A helical minibinder against a Bradyrhizobium DUF3168 protein

We start with an 88-residue minibinder that lays its first two helices across the strands and loops of its target, a DUF3168 domain-containing protein from an unclassified Bradyrhizobium.

The target: MLTDPTSAIWDAVKARLLSDPDIASVFADRVYDKIQNTPTFPYISLGAVQVLPELGEGIDAAEVFLTLNSWTRFTGSDALRSGGKYLIAALHDEELQIEGGAVLSILLESSRTIPDPDGVTKHGVYTFQILTDANVL

The starting design: MTNEEALARARRIIRRLLRAFRKAARSGDPRAGARLALLRRYLLRYLDARARVVREPDVAEESKRRGRAFIREARRAIDEGERIFAAR

Structure prediction before any mutation:
């Protein structure tokens, strides 16, 4: 197993976020897998991805935990709250289109906000639990 | 992973699939029937696997009772979702 088992899932999530007008209203098209130099704020980036094994014989589904990071620089918490709300609404309990298989469910597992030491940057961390058909991995 | 951890993980997965199943049952989306059938297939597979584990002799009796109750509740939720969808 030498291919990235999560690339189809990330592609589907990124496509969903880029197609969402509420996401666009906060983040525009700034949804990134890999951060090079400091991007223009605000943006969403891919965080950790964890694949857990299937639960049992005859069940060909996989459990994936996908973390997304939001980075905002708005005064007050309203903009970060709005961006986080839009990110959750775009994905939580939604039907997600994916190449080569099916996403059975996607649900928010946890969320938290980490204040940056600079006092103006907000970092939101959103972990989604995804159940998917094992053949997309 | 211990048997207890595996059973807890299975419960979480089944609850999450039931959430998606109920949403599909209430949906007006033309594709909802295919999605409902897909989710039902995985739900029944997970419930069958859990039923086999609950019956093993090394599972404590209180765990067997809780497991059977959970499986009955889940099967009722599947039946209800199918009734809701059929009434559309």
């Amino acid at each position: 197993m030498l291919t990235d088992p999560t690339s189809a899932i990330w592609d589907a999530v990124k496509a969903r976020l880029l197609s969402d007008p509420d996401i666009a209203s906060v983040f525009a098209d700034r949804v990134y897998d890999k951060i090079q130099n400091t991007p223009t704020f605000p943006y969403i980036s891919l965080g950790a991805v964890q694949v857990l094994p299937e639960l049992g014989e005859g069940i060909d589904a996989a459990e994936v935990f996908l973390t997304l990071n939001s980075w905002t620089r708005f005064t007050g918490s309203d903009a970060l709250r709005s961006g986080g709300k839009y990110l959750i609404a775009a994905l939580h309990d939604e039907e997600l289109q994916i190449e080569g298989g099916a996403v059975l469910s996607i649900l928010l597992e946890s969320s938290r906000t980490i204040p940056d030491p600079d006092g103006v940057t907000k970092h939101g961390v959103y972990t989604f639990q995804i159940l998917t058909d094992a053949n997309v991995l | 992973m211990t048997n207890e951890e595996a059973l807890a993980r299975a419960r979480r997965i089944i609850r999450r699939l039931l959430r998606a199943f109920r949403k599909a049952a209430r949906s007006g989306d033309p594709r909802a029937g295919a999605r409902l059938a897909l989710l039902r297939r995985y739900l029944l597979r997970y419930l069958d696997a859990r039923a086999r584990v609950v019956r093993e002799p090394d599972v404590a009796e209180e765990s067997k009772r809780r497991g059977r109750a959970f499986i009955r509740e889940a099967r009722r939720a599947i039946d209800e979702g199918e009734r809701i969808f059929a009434a559309r």

Binder helix 1 runs from the target's Leu55 and Glu63, past Leu131 and Leu107, to Asp93. Helix 2 lies along the target's Glu95, Leu104 and Ile59. Every structure and every change in binding we discuss comes from a computer model assessing predicted interfaces, and none is measured.

1. We put leucine in place of Arg35. This helix 2 arginine rests against the target's Glu95 and hydrogen-bonds to the backbone of Val103 and Leu104. The predicted verdict is strongly detrimental, so the starting design remains the current lead. The mutant has no reliable placement on the target. Leucine cannot donate side-chain hydrogen bonds, which probably costs the binder an anchor.

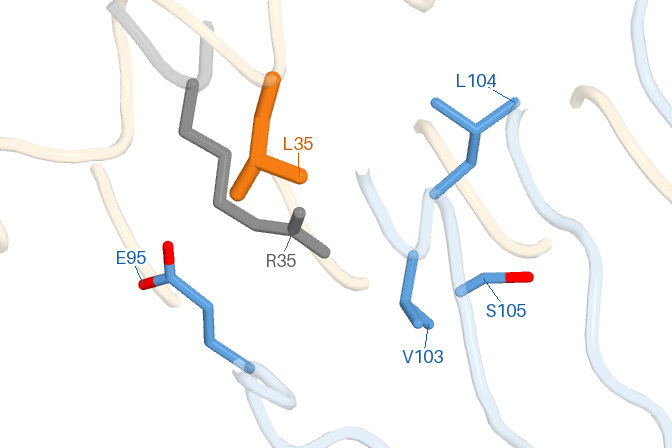
Leucine (orange) in place of Arg35 (gray), overlaid on the earlier pose, with target Glu95, Val103 and Leu104 in blue. Throughout, dashed lines are the polar contacts of just the one model drawn; a bond that most other predictions lack is treated as absent in the text.

2. Next comes glutamine in place of Leu38, a helix 2 residue lying against the target's Leu104. For this mutant, predicted association is on par with the current lead, which we keep. Glutamine only grazes the target's Ala102 and Leu104, and binder Ile13 loses contact with target Leu55. Apparently this position tolerates a polar side chain of similar size.

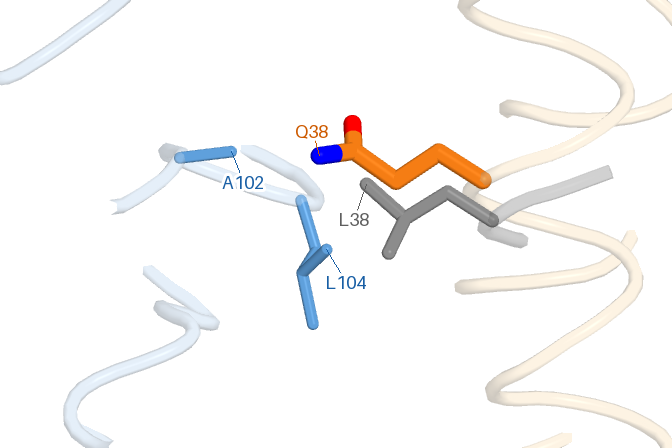
Glutamine in place of Leu38, with target Ala102 and Leu104.

3. Now take tryptophan in place of Arg35, the residue bonded to the target's Val103 and Leu104 backbone. Applied to the current lead, it is predicted to disfavor binding heavily. No convincing complex emerges. A broad, rigid ring with a single donor probably cannot reproduce arginine's hydrogen bonds.

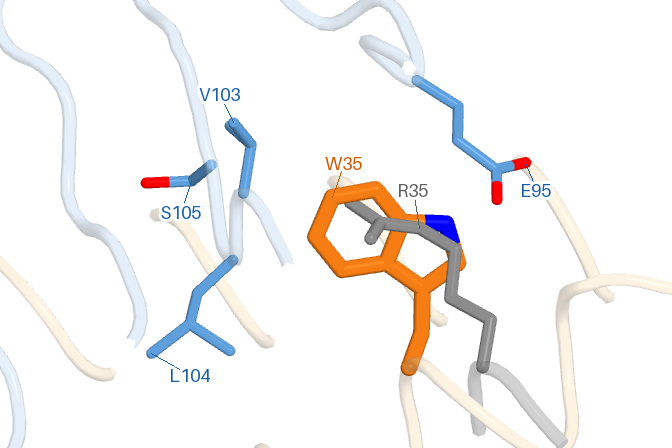
Tryptophan in place of Arg35, overlaid on the earlier pose, with target Glu95, Val103 and Leu104.

4. We try tyrosine in place of Arg31, a binder loop residue that just brushes the target's Glu95 and Gln97. Relative to the current lead, the mutant is expected to bind worse. Tyrosine makes no lasting contact, and binder Arg9 comes off target Leu55. A positive charge near Glu95 may help even without close contact.

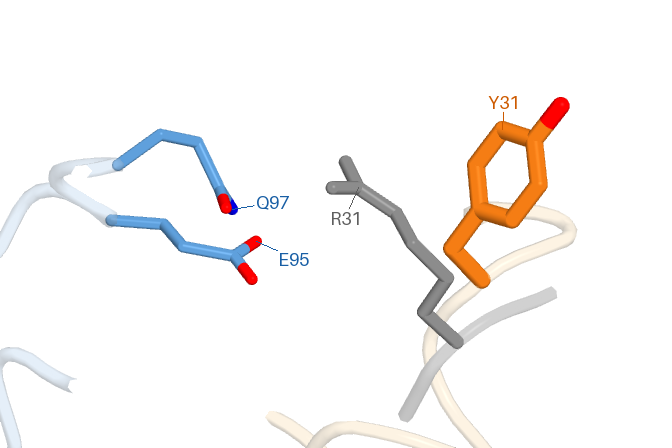
Tyrosine in place of Arg31, with target Glu95 and Gln97.

5. Here is histidine in place of Arg35, whose side chain lies along the target's Glu95 and reaches the neighboring backbone. The computed binding verdict: much worsened. The model cannot settle on a pose. Histidine can hydrogen-bond, but it is shorter and mostly neutral, so polarity alone seems insufficient.

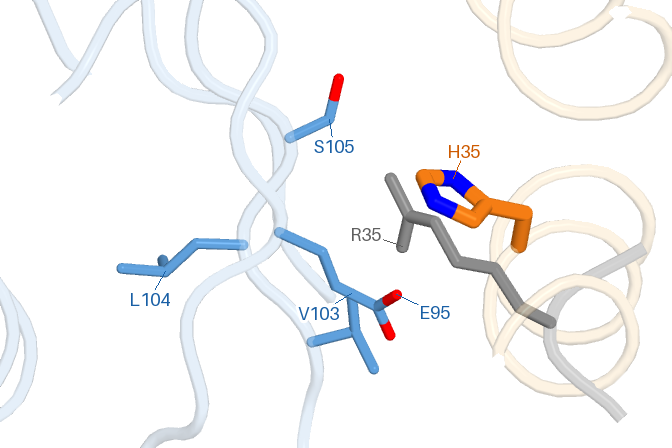
Histidine in place of Arg35, with target Glu95, Val103 and Leu104.

6. We put arginine in place of Leu39, which sits in helix 2 against the target's Leu104. The prediction is sharply detrimental. The mutant's position on the target becomes uncertain, plausibly because a charged group is costly to bury against a hydrophobic side chain.

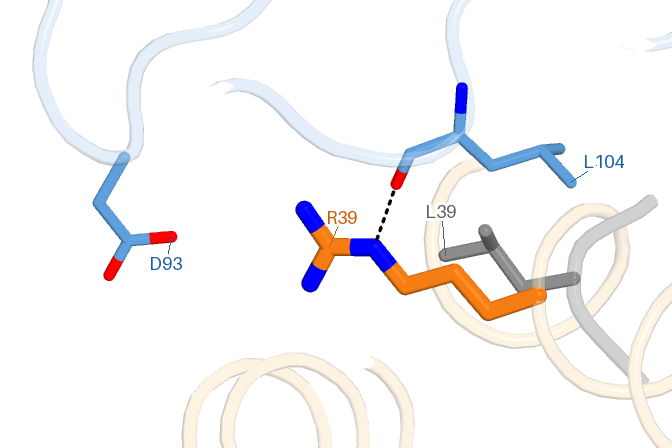
Arginine in place of Leu39, with target Asp93 and Leu104.

7. Consider tyrosine in place of Arg35, the binder's link to the target's Glu95, Val103 and Leu104. For this mutant, modelled association is strongly disfavored relative to the current lead. We get no dependable pose. Tyrosine has reach and a hydroxyl, but likely lacks the charge and the multiple donors that suit this site.

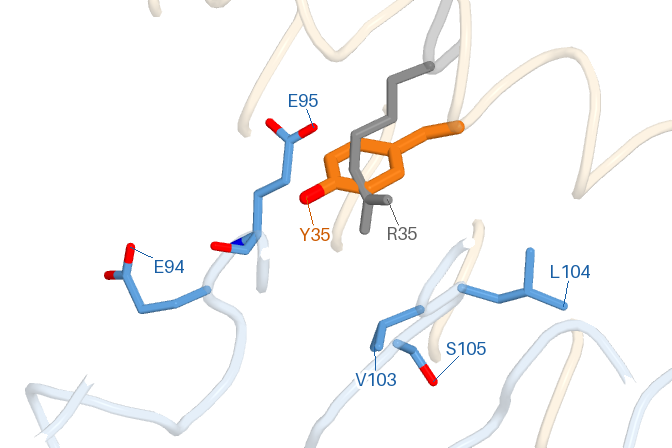
Tyrosine in place of Arg35, overlaid on the earlier pose, with target Glu95, Val103 and Leu104.

8. Further along helix 2, we try histidine in place of Tyr46, which covers the target's Leu55 and Ile59. Applied to the current lead, the replacement greatly disfavors binding in the model. No trustworthy arrangement is found. A smaller, more polar ring probably shields these hydrophobic loop residues poorly.

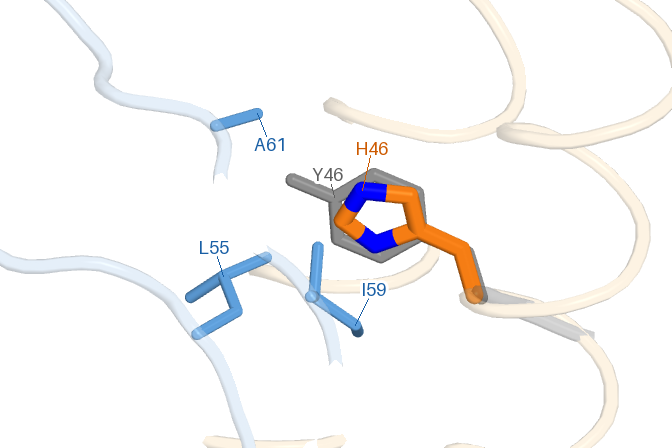
Histidine in place of Tyr46, overlaid on the earlier pose, with target Leu55, Ile59 and Ala61.

9. In helix 1, we put phenylalanine in place of Ala20, which lightly touches the target's Leu104 and Ser105. Relative to the current lead, the mutant is predicted to bind far worse. It cannot be positioned with any certainty. The helix may pass too close to the target strand to leave room for a ring.

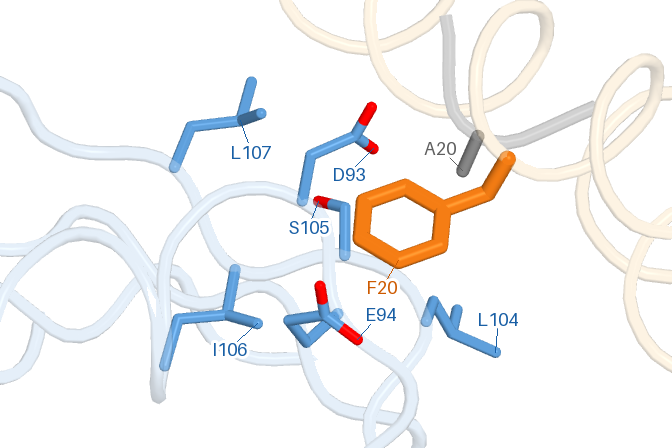
Phenylalanine in place of Ala20, with target Asp93, Leu104, Ser105 and Leu107.

10. Next is proline in place of Arg9. This helix 1 arginine hydrogen-bonds to the backbone of the target's Pro53, leans on Leu55 and forms a salt bridge with Glu63. The predicted binding verdict: worsened. Proline retains only a faint contact with Leu55. The lost polar bonds are a likely cause, and proline may also distort the helix.

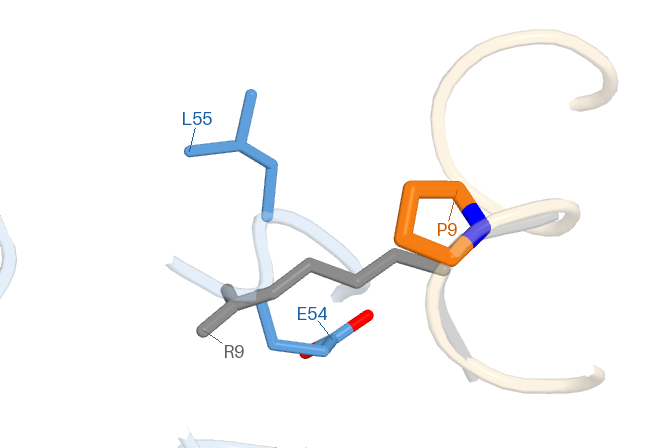
Proline in place of Arg9, with the earlier binder overlaid on the new pose, beside target Glu54 and Leu55.

11. We try histidine in place of Arg19, a helix 1 residue that forms a salt bridge with the target's Asp93 and rests on Leu107. The computed verdict is beneficial, and this mutant becomes the current lead. Histidine sits against Asp93 and hydrogen-bonds to it. A compact side chain may hold that partner with less loss of freedom, though the contacts alone do not explain the gain.

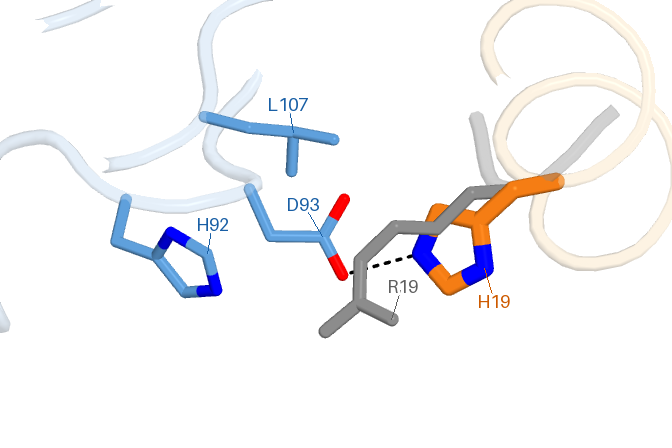
Histidine in place of Arg19, with target His92, Asp93 and Leu107.

12. Now we put alanine in place of Arg16, which in the current lead lies on the target's Leu107 and Gln129 and hydrogen-bonds to the latter. For this mutant, predicted association is favored, so it takes over as the current lead, with His19 retained. Alanine only skims the target's Ser105, Leu107, Gln129 and Leu131. Fewer contacts hardly explain the result, but perhaps fitting a long, charged side chain against these strands costs more than it returns.

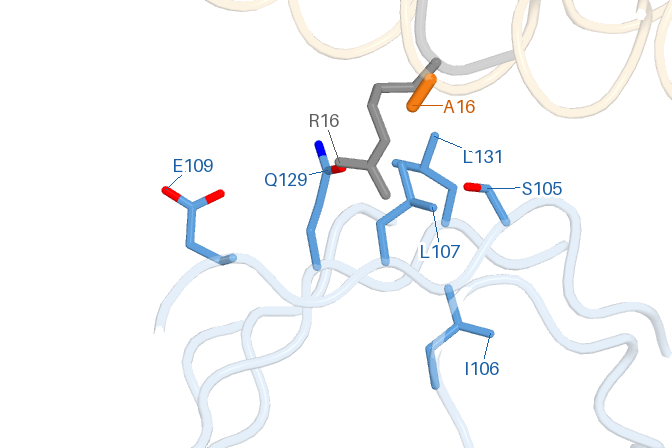
Alanine in place of Arg16, with target Ser105, Leu107, Gln129 and Leu131.

13. Take phenylalanine in place of Ala49, a helix 2 residue just within reach of the target's Ile59. Applied to the current lead, it is predicted to favor binding, and we carry it forward with His19 and Ala16. The ring settles onto the target's Leu55, Gly56 and Ile59, and binder Arg45 also gains contact with Ile59. It probably buries hydrophobic loop surface that alanine leaves open.

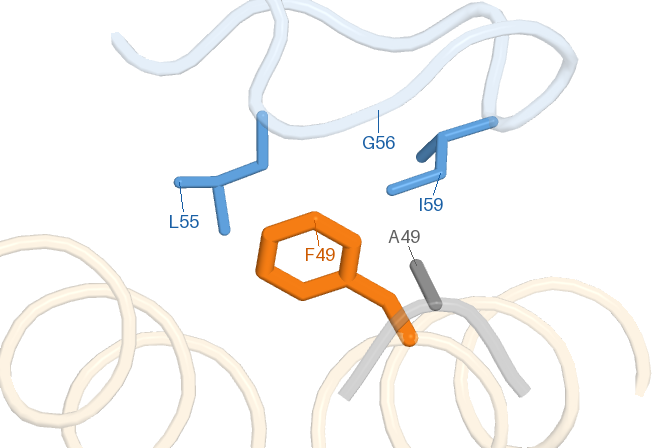
Phenylalanine in place of Ala49, with target Leu55, Gly56 and Ile59.

14. We try isoleucine in place of Leu17, which reaches from helix 1 to the target's Leu104 and Leu131. Relative to the current lead, the mutant is expected to bind worse. Isoleucine touches the same partners, but other contacts rearrange. Binder Ile13 and Ile14 meet target Ile59, and binder Phe49 meets target Gly58. Meanwhile, binder Tyr46 and Phe49 leave target Leu55, and binder Arg45 leaves Ile59. The site seems sensitive to shape, even to where a side chain branches.

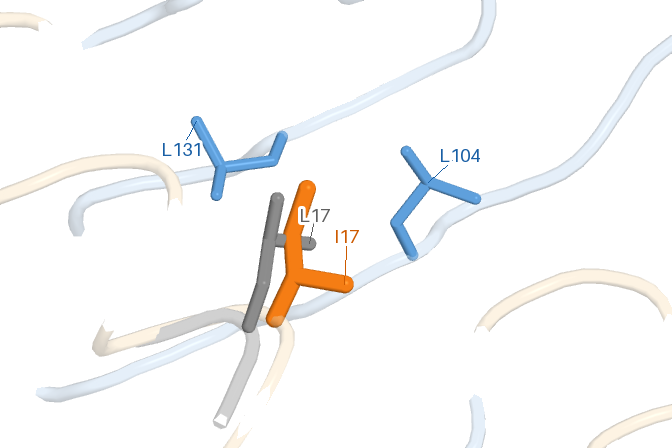
Isoleucine in place of Leu17, with target Leu104 and Leu131.

15. Here is threonine in place of Arg35, which in the current lead adds a salt bridge with the target's Glu95 to its backbone hydrogen bonds. The modelled binding verdict: greatly worsened. Threonine keeps no consistent contact, and the binder shifts. Its Leu39 and Tyr42 leave target Leu104, with Tyr42 moving onto target Leu55 and Ile59. This suggests that arginine's long reach helps hold helix 2 in register.

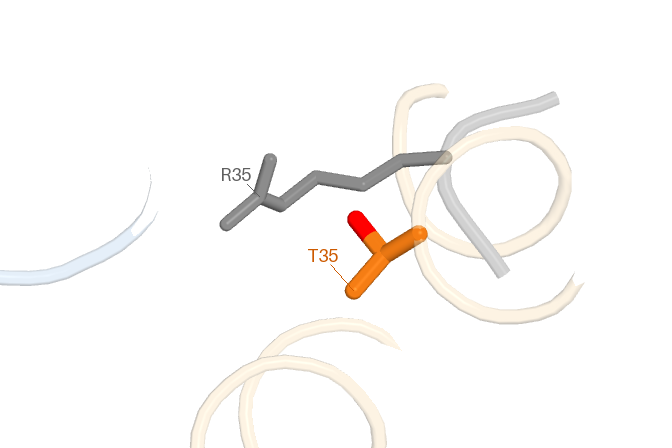
Threonine in place of Arg35, with the earlier binder overlaid on the new pose and no target residue near enough to draw.

16. We put glycine in place of Leu38, one of the helix 2 residues on the target's Leu104. The predicted verdict is severely detrimental. Glycine makes no stable contact, binder Arg35 loses its bond to the target's Val103 backbone, and binder Met1 and Phe49 slip off target Leu55. Since glutamine is tolerated in the starting design, the likely problem is lost bulk or a floppier helix, more than lost hydrophobicity.

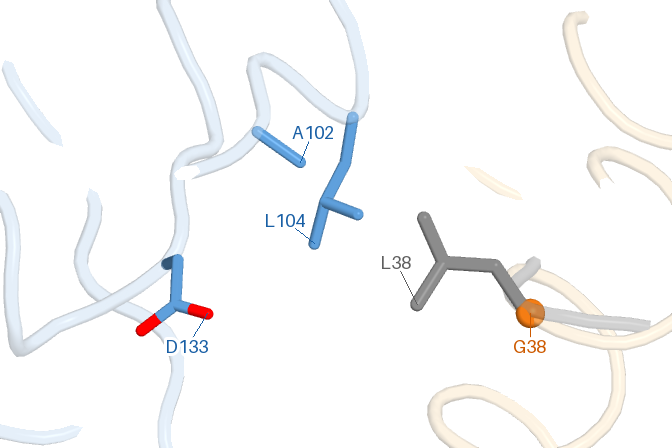
Glycine in place of Leu38, with target Ala102, Leu104 and Asp133.

17. Next comes tyrosine in place of Leu17, the binder's bridge between the target's Leu104 and Leu131. For this mutant, computed association is heavily disfavored relative to the current lead. Tyrosine still touches both leucines, while binder Arg45 loses contact with target Ile59. That small change does not account for so large a drop. Together with isoleucine, it suggests a snug site that suits leucine's shape.

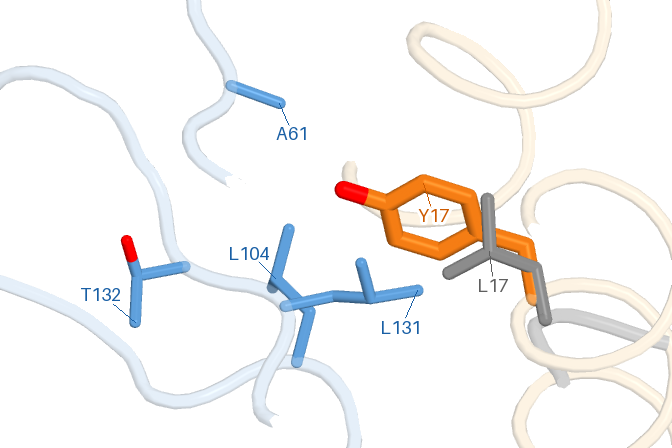
Tyrosine in place of Leu17, with target Ala61, Leu104 and Leu131.

18. We try histidine in place of Arg35, this time alongside Ala16, His19 and Phe49. The arginine pairs with the target's Glu95 and bonds to the Val103 and Leu104 backbone. Applied to the current lead, the replacement is predicted to disfavor binding strongly. Histidine holds no steady partner. Binder Leu39 and Tyr42 lose target Leu104, and Tyr42 loses its hydrogen bond to target Asp133. Binder Arg31 picks up a salt bridge with Glu95, but this apparently cannot substitute for the backbone anchor.

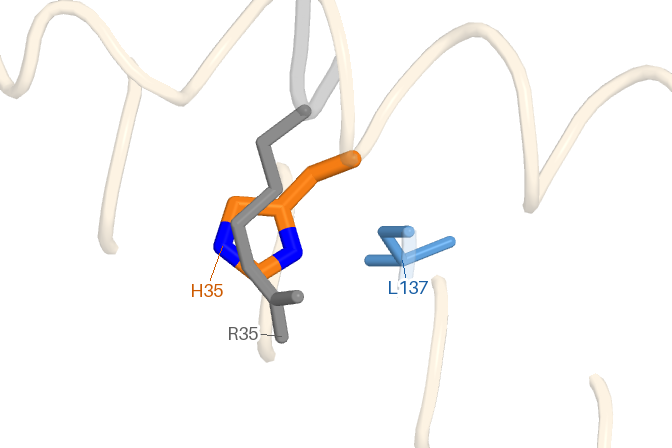
Histidine in place of Arg35, with the earlier binder overlaid on the new pose, beside target Leu137.

19. We put tyrosine in place of Lys23, a helix 1 residue that forms a salt bridge with the target's Asp93 and hydrogen-bonds to its backbone. Relative to the current lead, the mutant is expected to bind much worse. Tyrosine merely brushes Asp93, and binder Arg45 comes away from target Ile59. A neutral ring probably cannot replace a flexible amine serving both side chain and backbone.

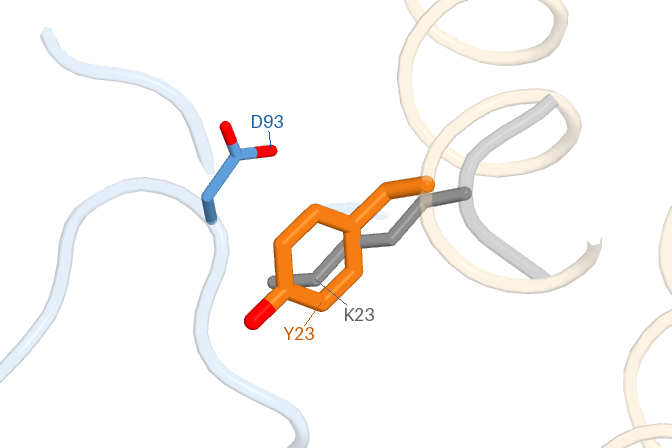
Tyrosine in place of Lys23, with target Asp93.

The best design overall is thus the thirteenth mutant, with alanine in place of Arg16, histidine in place of Arg19 and phenylalanine in place of Ala49. It is predicted to bind far better than the starting design, and its interface is modelled with confidence.

The final design: MTNEEALARARRIIRALLHAFRKAARSGDPRAGARLALLRRYLLRYLDFRARVVREPDVAEESKRRGRAFIREARRAIDEGERIFAAR

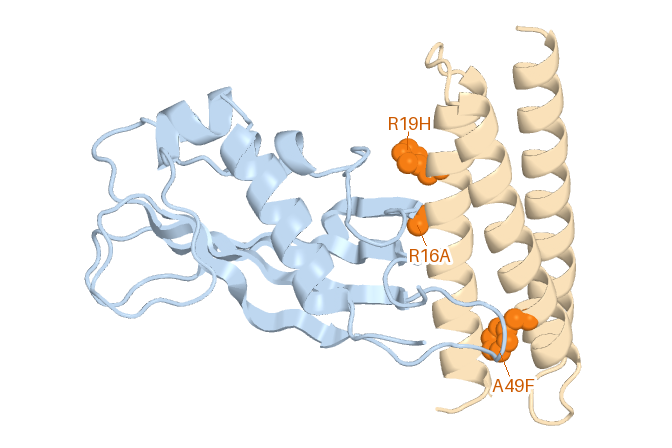
The final complex, with the target in pale blue, the binder in pale orange and the side chains changed from the start as orange spheres.

So what does this target want? The predictions favor positive side chains that reach both an acidic residue and nearby backbone. Binder Arg35 does this at the target's Glu95, Val103 and Leu104, and every replacement tried there fares far worse. Binder Lys23 does it at target Asp93, and Arg9 at target Glu63 and Pro53. Arg31 also seems worth keeping near Glu95.

Between these anchors, the predictions favor closely fitted hydrophobic contact: binder Leu17 and Leu39 on the target's Leu104, and Tyr46 and Phe49 over its Leu55 and Ile59. Binder position 38 accepts leucine or glutamine, while alanine at 16 and histidine at 19 are preferred to arginine. The predictions argue against large rings at binder positions 17, 20 and 23, isoleucine at 17, arginine at 39, histidine at 46, and helix-weakening proline at 9 or glycine at 38.